The target is the protein component of ribonuclease P from Alphaproteobacteria.

Target sequence: MCSTLGDKNQSISSLKNRADFLRLNKSGKKWIAKNLIIQADEGTGEGRLRYGITVTKKTYKSAVKRNRIKRRLRALANDILKNKAIKNKDYVLIGRPSTLDAPYQTLEKDLIWCLKRMECHA

Starting minibinder sequence: QLFGALDRAEAELILQQFAEYRRERPEPVPDIRRWFRSALREYYDLSDEQEAEFMAMFDRRMNQ

Predicted starting complex, target first:
Amino acid sequence: MCSTLGDKNQSISSLKNRADFLRLNKSGKKWIAKNLIIQADEGTGEGRLRYGITVTKKTYKSAVKRNRIKRRLRALANDILKNKAIKNKDYVLIGRPSTLDAPYQTLEKDLIWCLKRMECHA
Amino acid sequence: QLFGALDRAEAELILQQFAEYRRERPEPVPDIRRWFRSALREYYDLSDEQEAEFMAMFDRRMNQ
Repeated sequence: MCSTLGDKNQSISSLKNRADFLRLNKSGKKWIAKNLIIQADEGTGEGRLRYGITVTKKTYKSAVKRNRIKRRLRALANDILKNKAIKNKDYVLIGRPSTLDAPYQTLEKDLIWCLKRMECHA
Repeated sequence: QLFGALDRAEAELILQQFAEYRRERPEPVPDIRRWFRSALREYYDLSDEQEAEFMAMFDRRMNQ
């Protein structure tokens, strides 16, 4: 039981700098699906996948709803980006209003579809 | 706004992406026009004139 927590952090880490988020906003590699948006750009060259999550107040004013979307997108990143996305790239998952309640399998399909269209599926 | 200003070239790309999404992932969206408009409003700084222009682009492409 104690071996599963380490796997979560071995191949991915978080984007934390505002400058990285702003750079990704300019990248031109973005894809808008019904239930989420993804951005991608080249990483730092360290071989790691980094990701960030953005849910704006314009999506929902309620912090509770925004936090629920963030939690769902973090789970999605750990399930899909960690296992199926090309490494040494930076990604941002962006919540849409429907991210709140869409079936999780639908979010998975949307993200995989986006990764394939962006040629970032491993 | 998350992405800032929206120019015509980016609007056309988004519209193409959405058309491809709908064709390949045909989960019903009861009001797809409203979904597209909300994506523009949520993510971009748009004047009323730009919004009207981009929704006309949507209508020509998606409702044919």

All structures and outcomes described here were computed, and none was measured in an experiment.

## Variant 1

E10->A reduced predicted binding. In the starting design, the first parent, E10 on helix 1 formed a salt bridge with target K30. Alanine cannot pair with a lysine, which probably explains the loss, although the variant could not be placed reliably on the target.

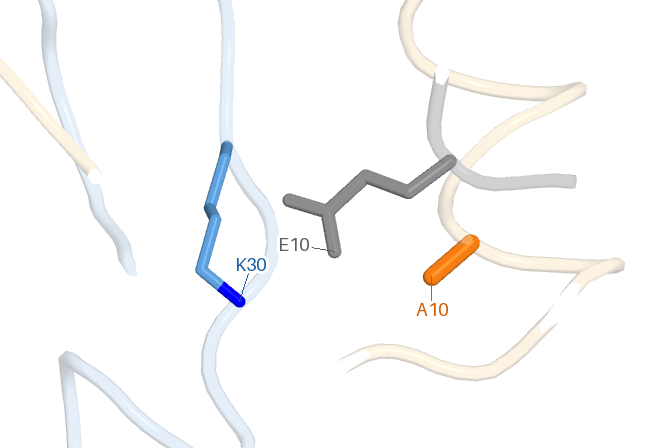
E10->A beside target K30, with the old side chain in gray, the new one in orange and target residues in blue. Each close-up shows one of several predicted models, with close polar atoms joined by dashes; only those that persist from model to model count as bonds in the text.

## Variant 2

With L2->M, predicted binding was essentially unchanged. L2, in the binder's N-terminal loop, had packed against target I94, whereas methionine only grazed target N25. Binder F18 gained contact with target I32, perhaps offsetting the lost packing. The substitution was not kept.

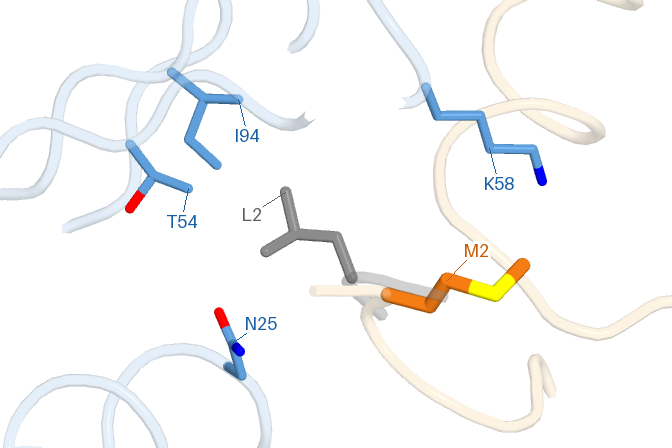
L2->M with target N25, T54, K58 and I94.

## Variant 3

E10->A + E24->D + E27->Q gave a poorer predicted binder, with no dependable bound structure. In the parent, E10 paired with target K30 and E24 with target R117, while E27 had no consistent contact. E10->A had been damaging alone and could account for the result, so little was learned about the other substitutions.

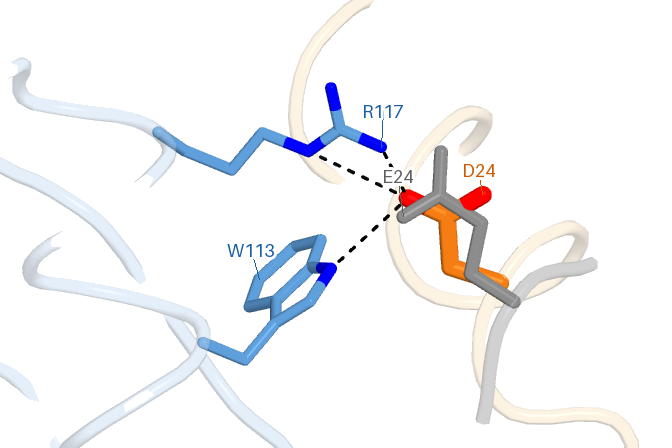
E24->D near target W113 and R117.

## Variant 4

E20->R + E24->T + E42->F was predicted to be damaging. E20 and E24 on helix 1 had both formed salt bridges with target R117, and E42 on helix 2 had rested against target P97. Removing both acids and putting an arginine near R117 plausibly turned attraction into repulsion. However, the binding mode was uncertain, and no substitution was tested separately.

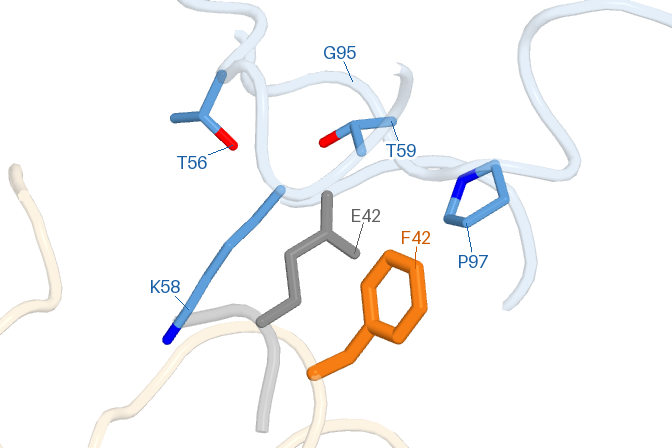
E42->F among target T56, K58, T59, G95 and P97.

## Variant 5

The modelled interface improved with R25->F. The binder's arginine, in the loop after helix 1, had placed a positive charge close to target K109. Phenylalanine instead packed against K109 and target W113, probably relieving repulsion while covering nonpolar surface. Binder L2 and F18 also gained packing on target N25 and I32, respectively, and binder E27 formed a salt bridge with target K34. This became the parent.

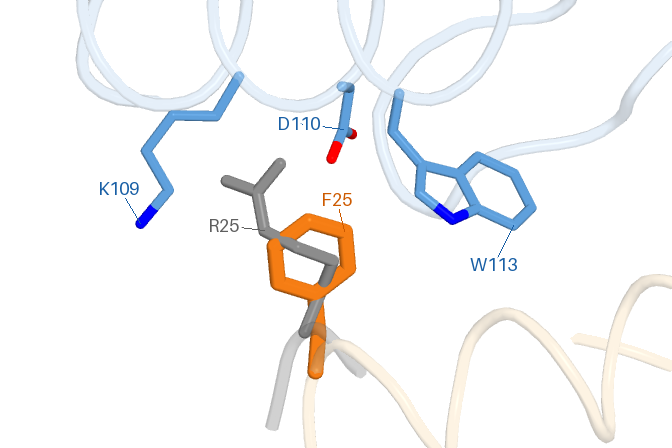
R25->F with target K109, D110 and W113.

## Variant 6

Predicted affinity increased with W35->N. The tryptophan on helix 2 had lain against target A33 and K34, hydrogen bonding to the A33 backbone. Asparagine engaged target R96 instead, through both its side chain and its backbone. A small polar residue apparently suited this spot near the arginine, even though binder Y43 lost its packing on target I94. N35 was carried forward.

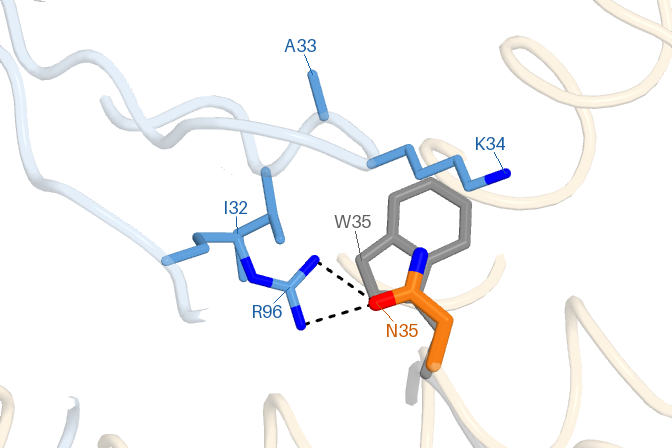
W35->N with target I32, A33, K34 and R96.

## Variant 7

F3->W was tolerated, with no clear change in predicted binding. F3 had packed against target K30, I37 and I94. The larger ring kept K30 and I37 and reached target N25, I32 and Q39, but left I94. Elsewhere, binder E42 gained a hydrogen bond to target T59, while binder N35 lost its backbone bond to target R96. These changes may have cancelled out, and the parent kept F3.

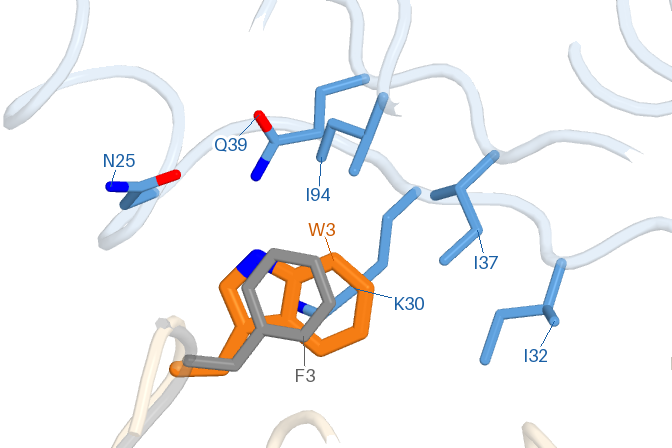
F3->W surrounded by target N25, K30, I32, I37, Q39 and I94.

## Variant 8

E20->D + E24->D + Y43->F produced a better predicted binder. In this parent, E20 only brushed target W113 and R117, and D20 likewise hardly reached W113. D24 kept the glutamate's packing on W113 and added a hydrogen bond to it.

On helix 2, Y43 had packed on target I37 and hydrogen bonded to the target G95 backbone. F43 gave up that bond but packed against I37, I94 and R96 of the target. Either the hydrophobic fit or the new bond to W113 could have helped. All three substitutions entered the parent together.

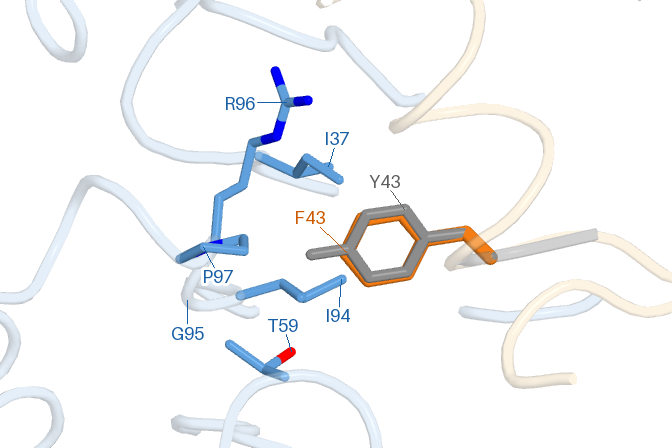
Y43->F with target I37, T59, I94, G95, R96 and P97.

## Variant 9

The modelled interface deteriorated sharply with L2->I + D20->N + Y44->G. Isoleucine retained leucine's packing on target N25 and T54 and added a backbone hydrogen bond to N25, but lost target I94. N20 lay against target R117 with no charge to complement it. Y44 had only skimmed target K30, and G44 only skimmed target K58.

Binder F3 lost target I37, F25 lost target K109 and F43 lost target I94. New packing by binder E42 on target R96 and F43 on target I32 did not compensate. The hydrophobic contacts seem to have loosened broadly, though no single substitution could be blamed.

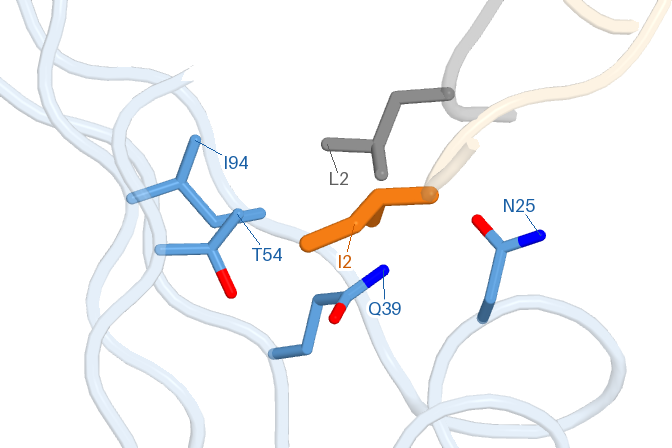
L2->I with target N25, Q39, T54 and I94.

## Variant 10

A39->V was predicted to be advantageous. The alanine on helix 2 had scarcely reached target I32 and R96, whereas valine packed against I32. Its extra methyl groups probably filled a gap beside this hydrophobic strand residue. V39 joined the parent.

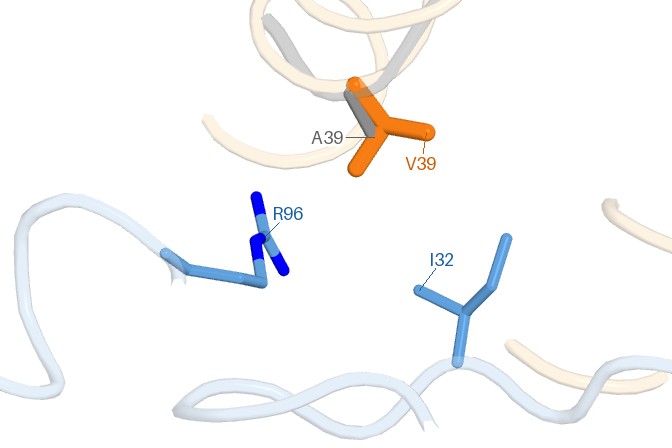
A39->V beside target I32 and R96.

## Variant 11

D20->E left predicted binding about the same. In the current parent, D20 packed against target R117 and formed a salt bridge with it. Glutamate rested on target W31 instead, and binder D24 took over the salt bridge. Either acidic position thus appeared able to serve R117. The parent stayed as it was.

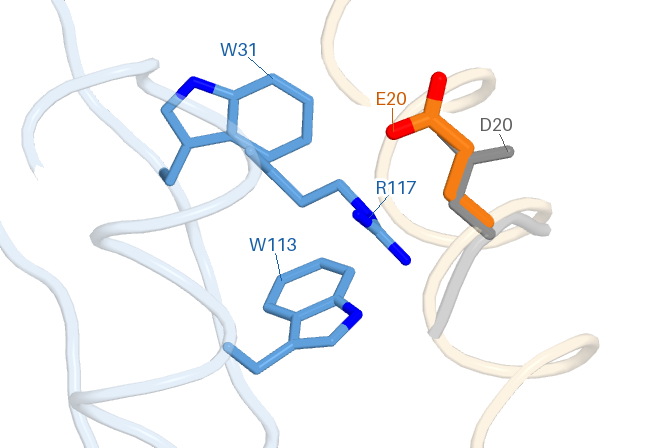
D20->E with target W31, W113 and R117.

## Variant 12

Predicted affinity decreased greatly with L2->K + D20->P + D24->L, and no trustworthy bound arrangement emerged. In the parent, L2 packed on target N25, T54 and I94, D20 paired with target R117, and D24 hydrogen bonded to target W113. Lysine brought positive charge toward a basic target, proline could have disrupted helix 1, and leucine could not make the hydrogen bond. Any of these might have contributed.

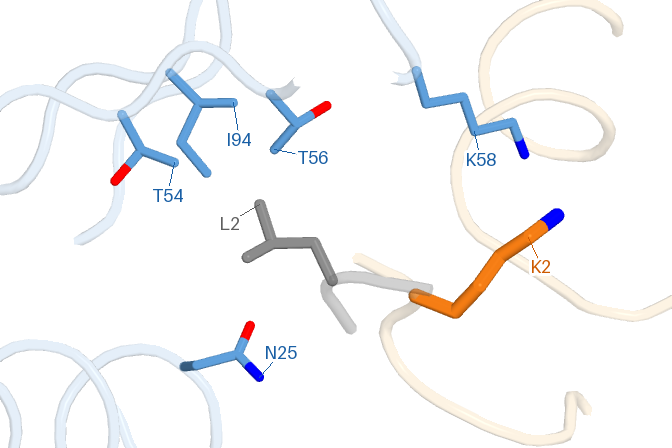
L2->K with target N25, T54, T56, K58 and I94.

## Variant 13

D24->E was neutral for predicted binding. Glutamate still packed on target W113 but lost the hydrogen bond, while binder R23 no longer sat close to the like charge of target R117. That may have been an even trade, and it suggested that the bond was dispensable. D24 was retained.

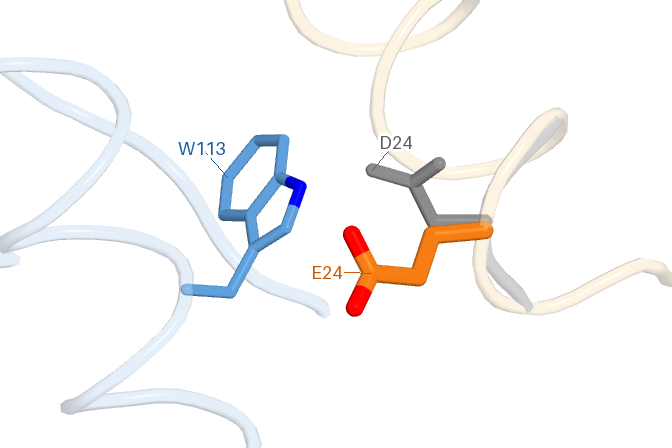
D24->E against target W113.

## Variant 14

Q17->M made little difference to predicted affinity. The glutamine on helix 1 had hydrogen bonded to the backbone of target K30 and I32 and packed on target W31. Methionine lost the bonds but packed on both W31 and I32, and binder L2 gained contact with target T56. Nonpolar contact apparently made up for the polar bonds. The parent kept Q17.

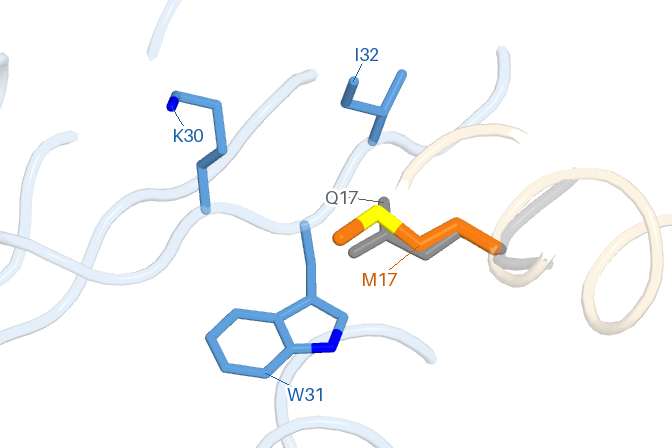
Q17->M along target K30, W31 and I32.

## Variant 15

Predicted binding held steady with N35->S. Like asparagine, serine hydrogen bonded to target R96, and it added a bond through its backbone, while binder S38 lost its own bond to R96. This fitted the idea that a small polar residue suits position 35. Serine was not adopted.

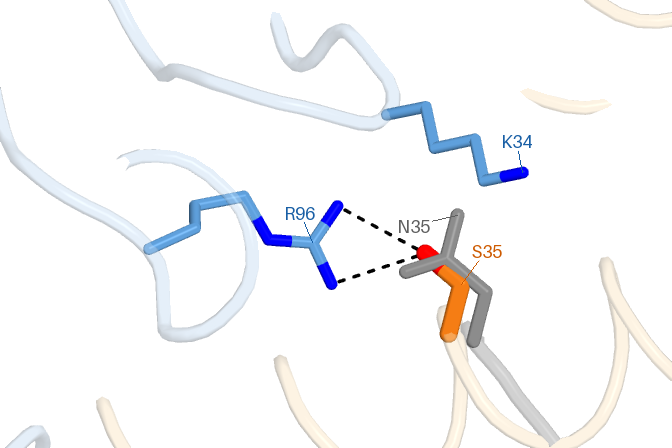
N35->S near target K34 and R96.

## Variant 16

Q1->S + I32->A + S38->D improved predicted binding. S1 hydrogen bonded to target K58, which Q1 had only brushed in this parent. The binder's own position 32, on helix 2, had no stable target contact before or after. D38 lost serine's hydrogen bond to target R96 and remained only marginally in touch with it, and binder E27 lost packing on target K34.

The K58 bond or the added negative charge near a basic surface may have helped, but the contacts did not settle the cause. All three substitutions were carried forward.

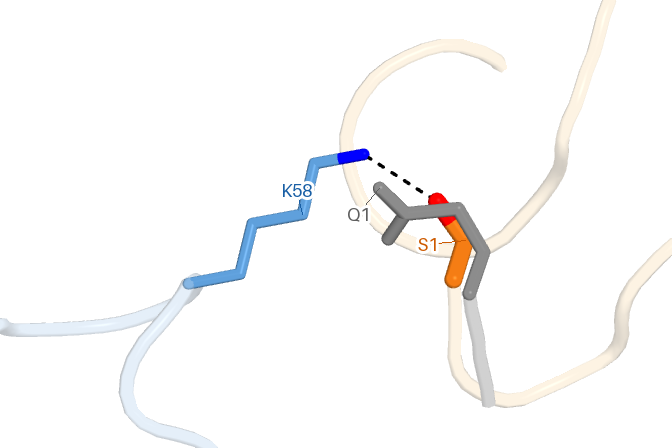
Q1->S next to target K58.

## Variant 17

A5->D + L13->V + F54->Y left predicted binding much as it was. These binder positions, in the N-terminal loop, helix 1 and helix 3, made no lasting target contact with either set of side chains, which probably explains the tolerance. None of the substitutions was kept.

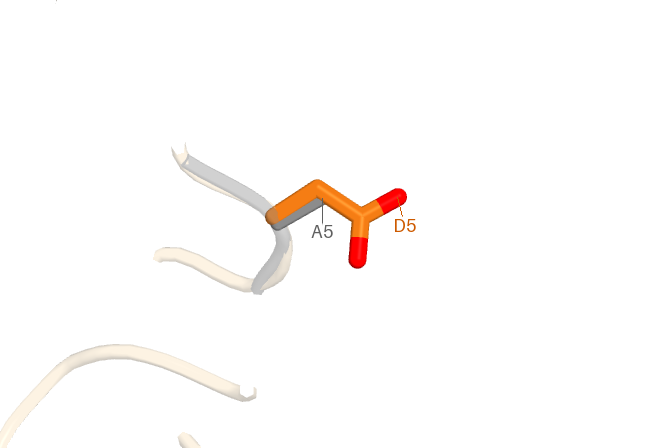
A5->D, with no target residue close enough to be drawn.

## The final design

Variant 16 was the best overall and a far better predicted binder than the start, with a confidently modelled interface. It carried Q1->S + E20->D + E24->D + R25->F + I32->A + W35->N + S38->D + A39->V + Y43->F.

Final sequence: SLFGALDRAEAELILQQFADYRRDFPEPVPDARRNFRDVLREFYDLSDEQEAEFMAMFDRRMNQ

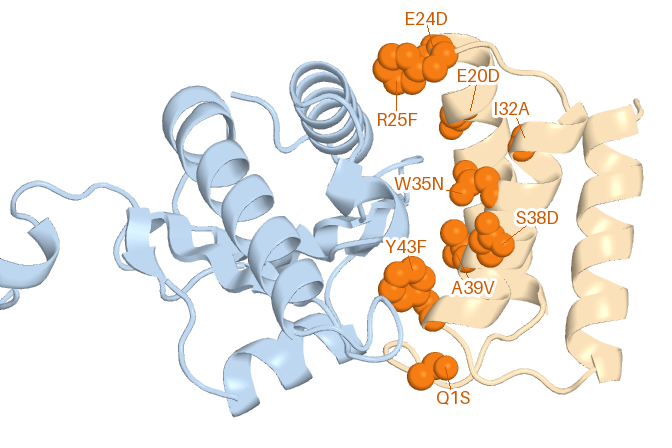
The whole final complex, with the target in pale blue, the binder in pale orange and side chains that differ from the start as orange spheres.

## What this target wants

The predictions favored hydrophobic cover over target I32, I37 and I94, supplied by binder L2, F3, I14, F18, V39 and F43. Valine did better than alanine at position 39, while a larger ring at position 3 added nothing. Around target W113, binder Y21 and F25 provided aromatic packing, with Y21 also hydrogen bonding to target D110.

The target's basic residues were best met with acidic or polar partners: binder E10 for K30, an acid at position 20 or 24 for R117, and asparagine or serine at position 35 for R96. In the final model, binder E27 also paired with target K34, and binder S1 and the R41 backbone bonded to target K58. Position 17 accepted either glutamine or methionine.

The models argued against removing the charge at binder position 10, placing arginine at position 25 beside target K109, or keeping tryptophan at position 35. Less certainly, because these changes came only in combinations, they also disfavored losing both acids near target R117, lysine at position 2, proline in helix 1 and glycine at position 44.